Client: The target is holo-[acyl-carrier-protein] synthase from unclassified Elusimicrobiota.

Target sequence: MKGIGIDIVEVARIERLARGRRFLEKIFTDDEIRYCGSKKNSAQHYAVRFAAKEAVWKALSSRSPRLAHRDIGVRNSRDGSPRVYIKNRLAAGVLISLTHTKEYAAAFCVAKR

Starting minibinder: SLAALFAAIREAVRRDPSLAYYALLYVLEISEEAEEEEEADEEDEEEIDRILDFLIPEFRRLT

Consultant: All structures and binding outcomes here are computer predictions, not measurements.

Client: True or false: the binder variant with p.Glu42Pro and p.Phe59Trp would outperform the starting design.

Consultant: False, it is predicted to bind far worse. Binder Phe59 sits against the target's hydrophobic Ile14, Leu17 and Phe50, while Glu42 has no steady partner. The variant cannot be placed reliably. Tryptophan may be too bulky, or proline may disturb the binder's third helix.

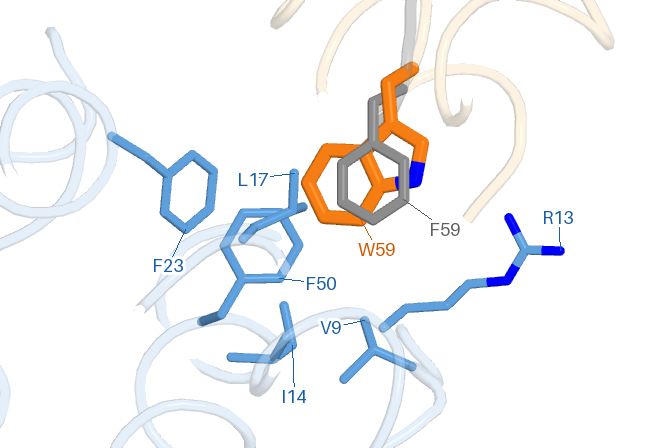
Binder p.Phe59Trp near target Ile14, Leu17 and Phe50, with the old side chain gray, the new orange and target residues blue. In every panel, a dashed line is a polar contact in that particular model; a bond that most other predictions lack is treated as absent in the text.

Client: How should p.Phe59Trp with p.Thr63Arg rank against the running best, still the starting design?

Consultant: Below it in predicted binding. The binder's terminal Thr63 hydrogen-bonds to target Asp7 and rests against Val9. Both substitutions add bulk at this end, but with no dependable pose, neither can be singled out.

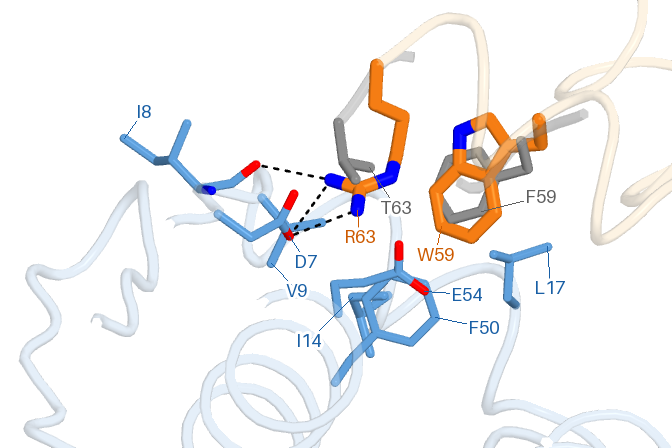
Binder p.Phe59Trp and p.Thr63Arg near target Asp7, Val9, Ile14 and Phe50.

Client: Characterise the effect of p.Tyr22Glu with p.Leu25Ala.

Consultant: Neutral: predicted binding is about the same, so neither is kept. In the binder's second helix, Glu22 trades tyrosine's glancing contact with target Arg13 for a salt bridge to Arg16. Ala25 still meets target Arg16 but loses Leu17. With contacts also shifting elsewhere, gains and losses may cancel.

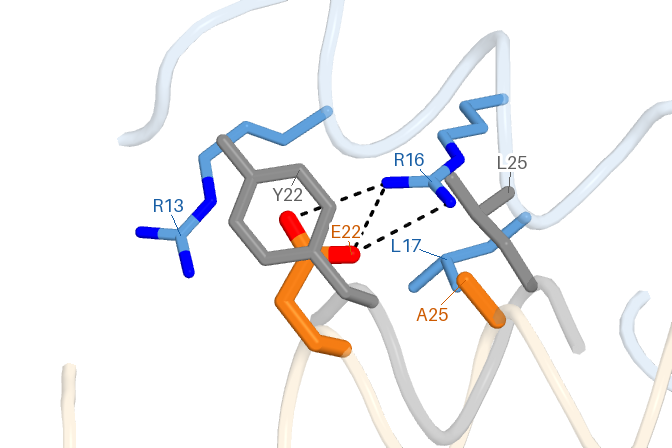
Binder p.Tyr22Glu and p.Leu25Ala near target Arg13, Arg16 and Leu17.

Client: Would p.Leu25Ala with p.Glu47Asp tighten or loosen the grip?

Consultant: Tighten it, by prediction, making this the running best. Ala25 again touches only target Arg16, and position 47, in the third helix, has no steady contact either way. Binder Glu29 gains a salt bridge to target Arg16, and binder Glu32 a hydrogen bond to target Arg21's backbone. Alanine may let the helix settle differently, but the credit belongs to the pair.

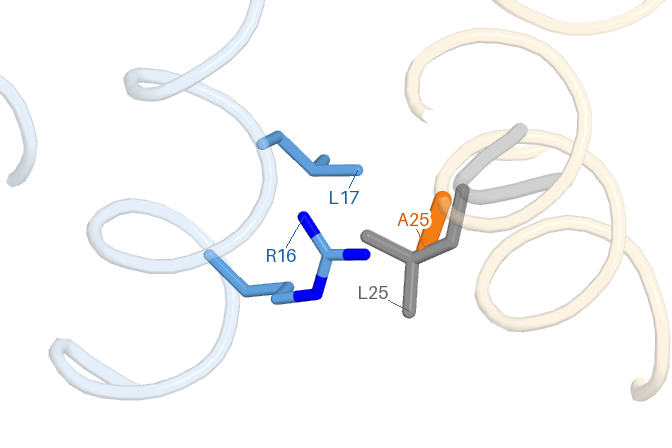
Binder p.Leu25Ala beside target Arg16 and Leu17.

Client: Compare the p.Glu29Asp and p.Ala40Met variant with the running best: which binds more tightly?

Consultant: The variant is expected to, and both substitutions carry forward. Binder Asp29 keeps the salt bridge to target Arg16, while Met40, in a loop, grazes target Arg22 where alanine has no steady contact. A shorter acid may hold the bridge with less flexibility, though its contribution is not isolated.

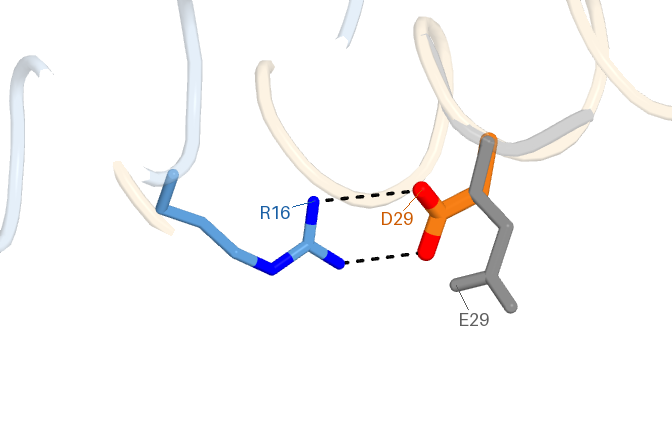
Binder p.Glu29Asp beside target Arg16.

Client: True or false: p.Leu28Trp with p.Thr63Met would outperform the running best.

Consultant: False, it is predicted to fall far short. Binder Leu28 nestles against target Leu17 and Phe23, and Thr63 meets target Asp7, Val9 and Phe50. No trustworthy pose emerges. Tryptophan may crowd the hydrophobic patch, and methionine lacks threonine's hydrogen-bonding hydroxyl.

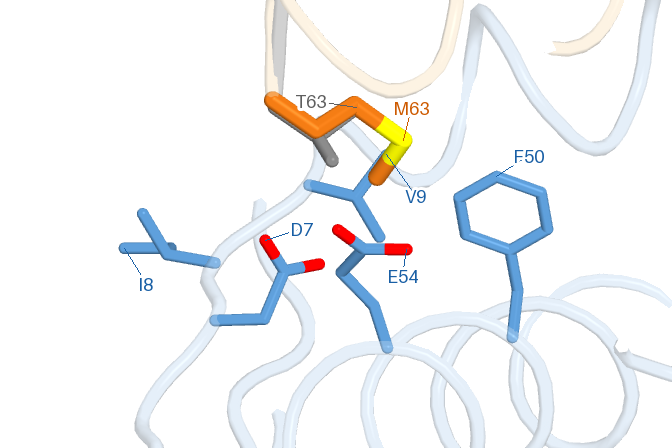
Binder p.Thr63Met, overlaid on the earlier design's pose, near target Asp7, Val9 and Phe50.

Client: Where does p.Tyr21Asn with p.Ile48Phe rank?

Consultant: Far below the running best in modelled binding. Binder Tyr21 lies across target Arg13, Arg16 and Leu17, and binder Ile48 against target Arg22. The variant's placement is uncertain. Asparagine may cover too little surface, or phenylalanine may fit poorly against the arginine.

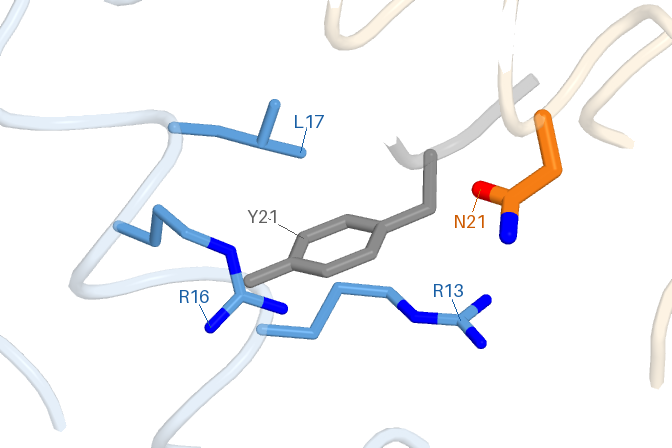
Binder p.Tyr21Asn near target Arg13, Arg16 and Leu17.

Client: What is the effect of p.Leu24Ile alone?

Consultant: Strongly unfavourable for predicted binding. Binder Leu24, in the second helix, contacts target Leu17 and Phe23, and the variant finds no convincing pose. Isoleucine matches leucine in size but branches nearer the backbone, suggesting that shape matters here as well as hydrophobicity.

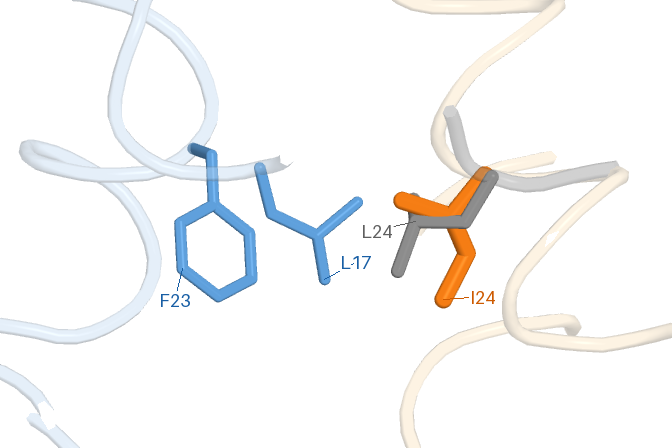
Binder p.Leu24Ile beside target Leu17 and Phe23.

Client: Would p.Tyr21Arg with p.Tyr22Arg tighten or loosen the grip?

Consultant: Loosen it greatly, the prediction says. Binder Tyr21 covers target Arg13, Arg16 and Leu17, while Tyr22 only brushes Arg13. The new contacts are unresolved, but two added positive charges could well be repelled by those target arginines.

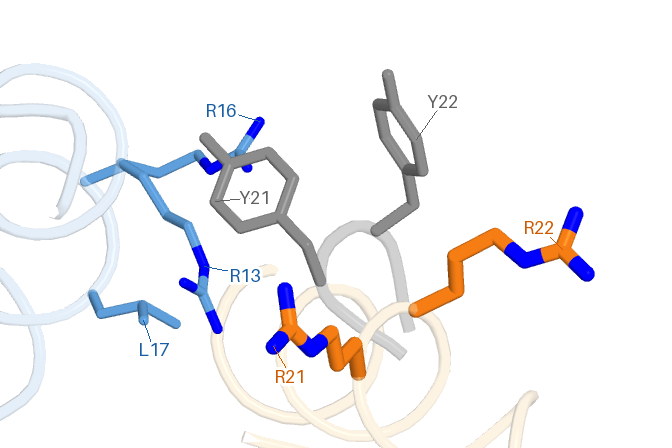
Binder p.Tyr21Arg and p.Tyr22Arg near target Arg13, Arg16 and Leu17.

Client: Which binds more tightly, the running best or p.Leu52Gln with p.Ile56Gln?

Consultant: The running best, by a wide predicted margin. In the binder's third helix, Leu52 leans on target Arg22 and Lys26, and Ile56 on target Lys26 and Ile27. The variant has no reliable placement. Arginine and lysine have long hydrocarbon stems, which polar glutamines probably cover less well.

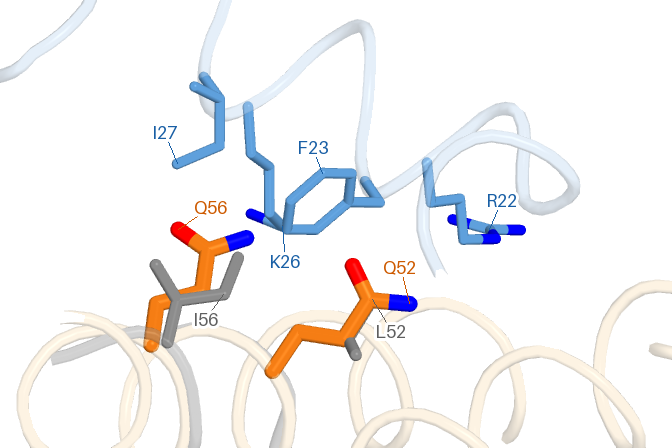
Binder p.Leu52Gln and p.Ile56Gln, overlaid on the earlier design's pose, near target Arg22, Lys26 and Ile27.

Client: True or false: p.Ile48Gln with p.Thr63Lys would beat the running best.

Consultant: False, its computed binding is far worse. With no credible pose, the cause is an inference: glutamine may weaken binder Ile48's packing against target Arg22, or lysine may be too long for Thr63's place by target Asp7, Val9 and Phe50.

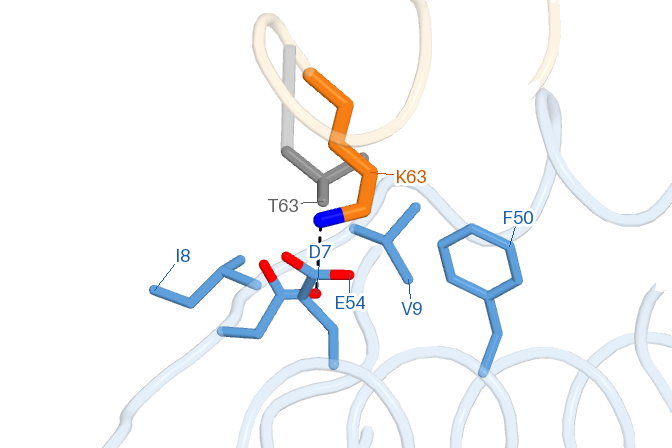
Binder p.Thr63Lys near target Asp7, Val9 and Phe50.

Client: How should p.Glu35Ile with p.Phe59Tyr be ranked?

Consultant: Far below the running best, as predicted binding goes. Isoleucine cannot make binder Glu35's salt bridges to target Arg21 and Arg22, and tyrosine may push a hydroxyl into the target's Ile14, Leu17 and Phe50 patch. The pose is uncertain, and either could be responsible.

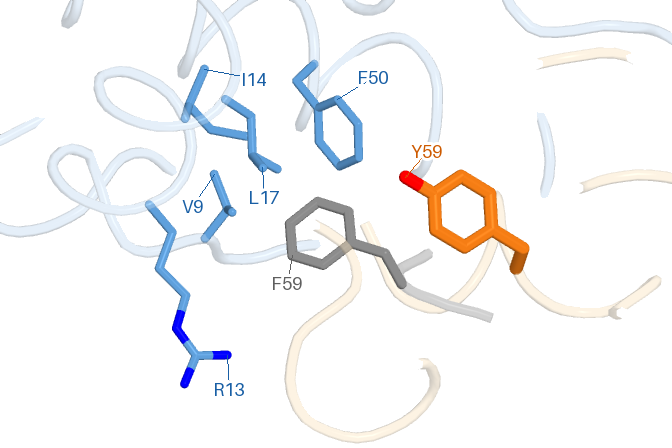
Binder p.Phe59Tyr, overlaid on the earlier design's pose, near target Ile14, Leu17 and Phe50.

Client: Characterise the effect of p.Glu45Asp.

Consultant: Favourable: predicted binding improves, and this becomes the running best. Binder Glu45, in the third helix, hardly touches target Arg22, whereas Asp45 makes both a salt bridge and a backbone hydrogen bond with it. The shorter side chain seems to position its charge better.

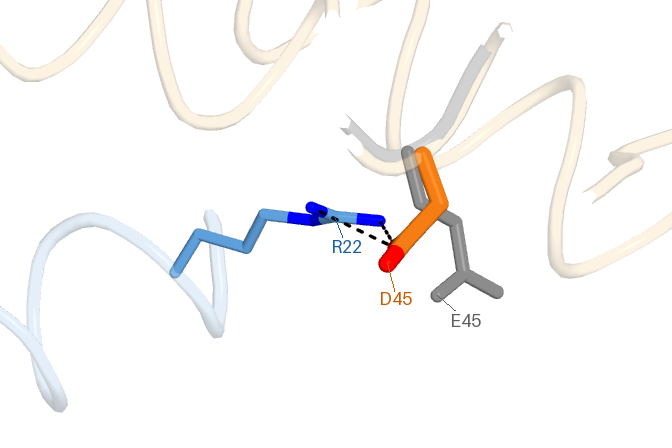
Binder p.Glu45Asp beside target Arg22.

Client: On this new background, would p.Phe59Trp with p.Thr63Arg tighten or loosen the grip?

Consultant: It is expected to loosen sharply. Binder Phe59 still meets target Ile14, Leu17 and Phe50, and Thr63 still bonds to target Asp7. Again the larger pair yields no dependable pose, consistent with limited room.

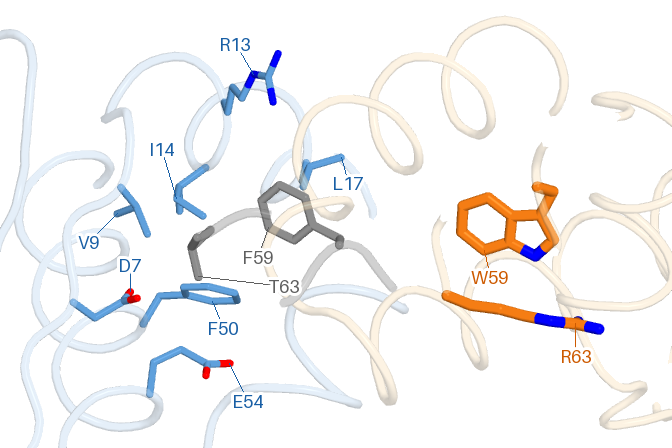
Binder p.Phe59Trp and p.Thr63Arg, overlaid on the earlier design's pose, near target Asp7, Val9, Leu17 and Phe50.

Client: Compare p.Tyr22Glu plus p.Thr63Arg with the running best: which holds more tightly?

Consultant: The running best is predicted to, by far. Binder Glu22 merely exchanges a faint contact with target Arg13 for one with Arg16. Arg63 leaves threonine's site for target Lys58, putting like charges together, which probably hurts. Binder Leu24 also loses target Phe23, and binder Glu32 its bonds to target Arg21.

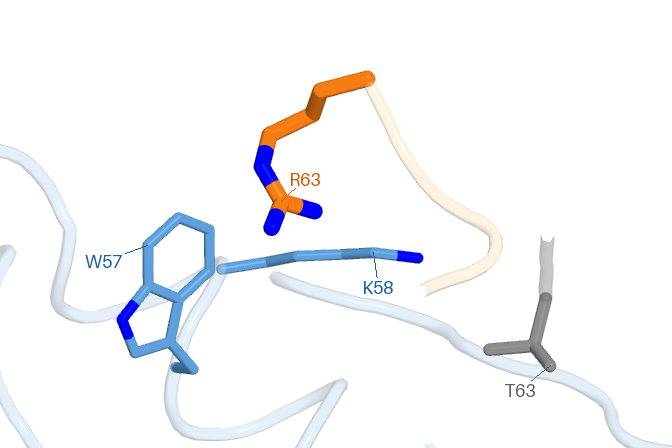
Binder p.Thr63Arg near target Trp57 and Lys58, with the old binder overlaid on the new pose.

Client: True or false: p.Asp41Thr with p.Thr63Arg would outperform the running best.

Consultant: False, modelled binding is far weaker. Binder loop position 41 has no steady contact either way. Arg63 forms a salt bridge with target Asp7 but gives up Val9 and Phe50. Binder Leu24 loses target Phe23, and binder Glu32 and Glu35 their bridges to target Arg21. Neither the new bridge nor binder Arg60's added contact with target Trp57 seems to compensate.

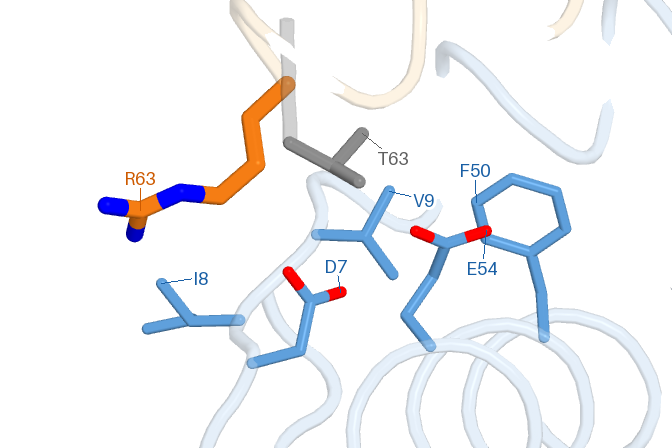
Binder p.Thr63Arg near target Asp7, Val9 and Phe50.

Client: Which design is best overall?

Consultant: The one carrying p.Leu25Ala, p.Glu29Asp, p.Ala40Met, p.Glu45Asp and p.Glu47Asp. It is predicted to bind far better than the start, with a confidently modelled interface.

Final sequence: SLAALFAAIREAVRRDPSLAYYALAYVLDISEEAEEEEEMDEEDDEDIDRILDFLIPEFRRLT

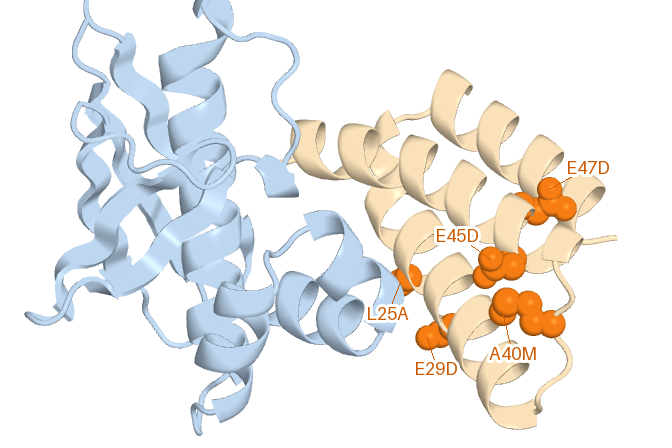
The final complex, with the target pale blue, the binder pale orange and side chains differing from the start as orange spheres.

Client: What does this target want from a binder?

Consultant: The predictions favour a closely fitted hydrophobic centre, with binder Tyr21, Leu24, Leu28 and Phe59 around target Leu17, reaching Ile14, Phe23 and Phe50. Around it, binder acids at 29, 32, 35, 45, 49 and 53 pair with target Arg16, Arg21, Arg22 and Lys26, with aspartate preferred over glutamate at 45. Binder Ile48, Leu52 and Ile56 supply nonpolar cover for target Arg22 and Lys26, and alanine suffices at 25. At the far end, binder Arg60 engages target Glu54 and His69, and small, polar Thr63 bonds to target Asp7.

They disfavour isoleucine at binder position 24. On the weaker evidence of paired substitutions, they also disfavour larger side chains at 28, 59 or 63, positive charges at 21 and 22, and polar replacements for the hydrophobic contacts.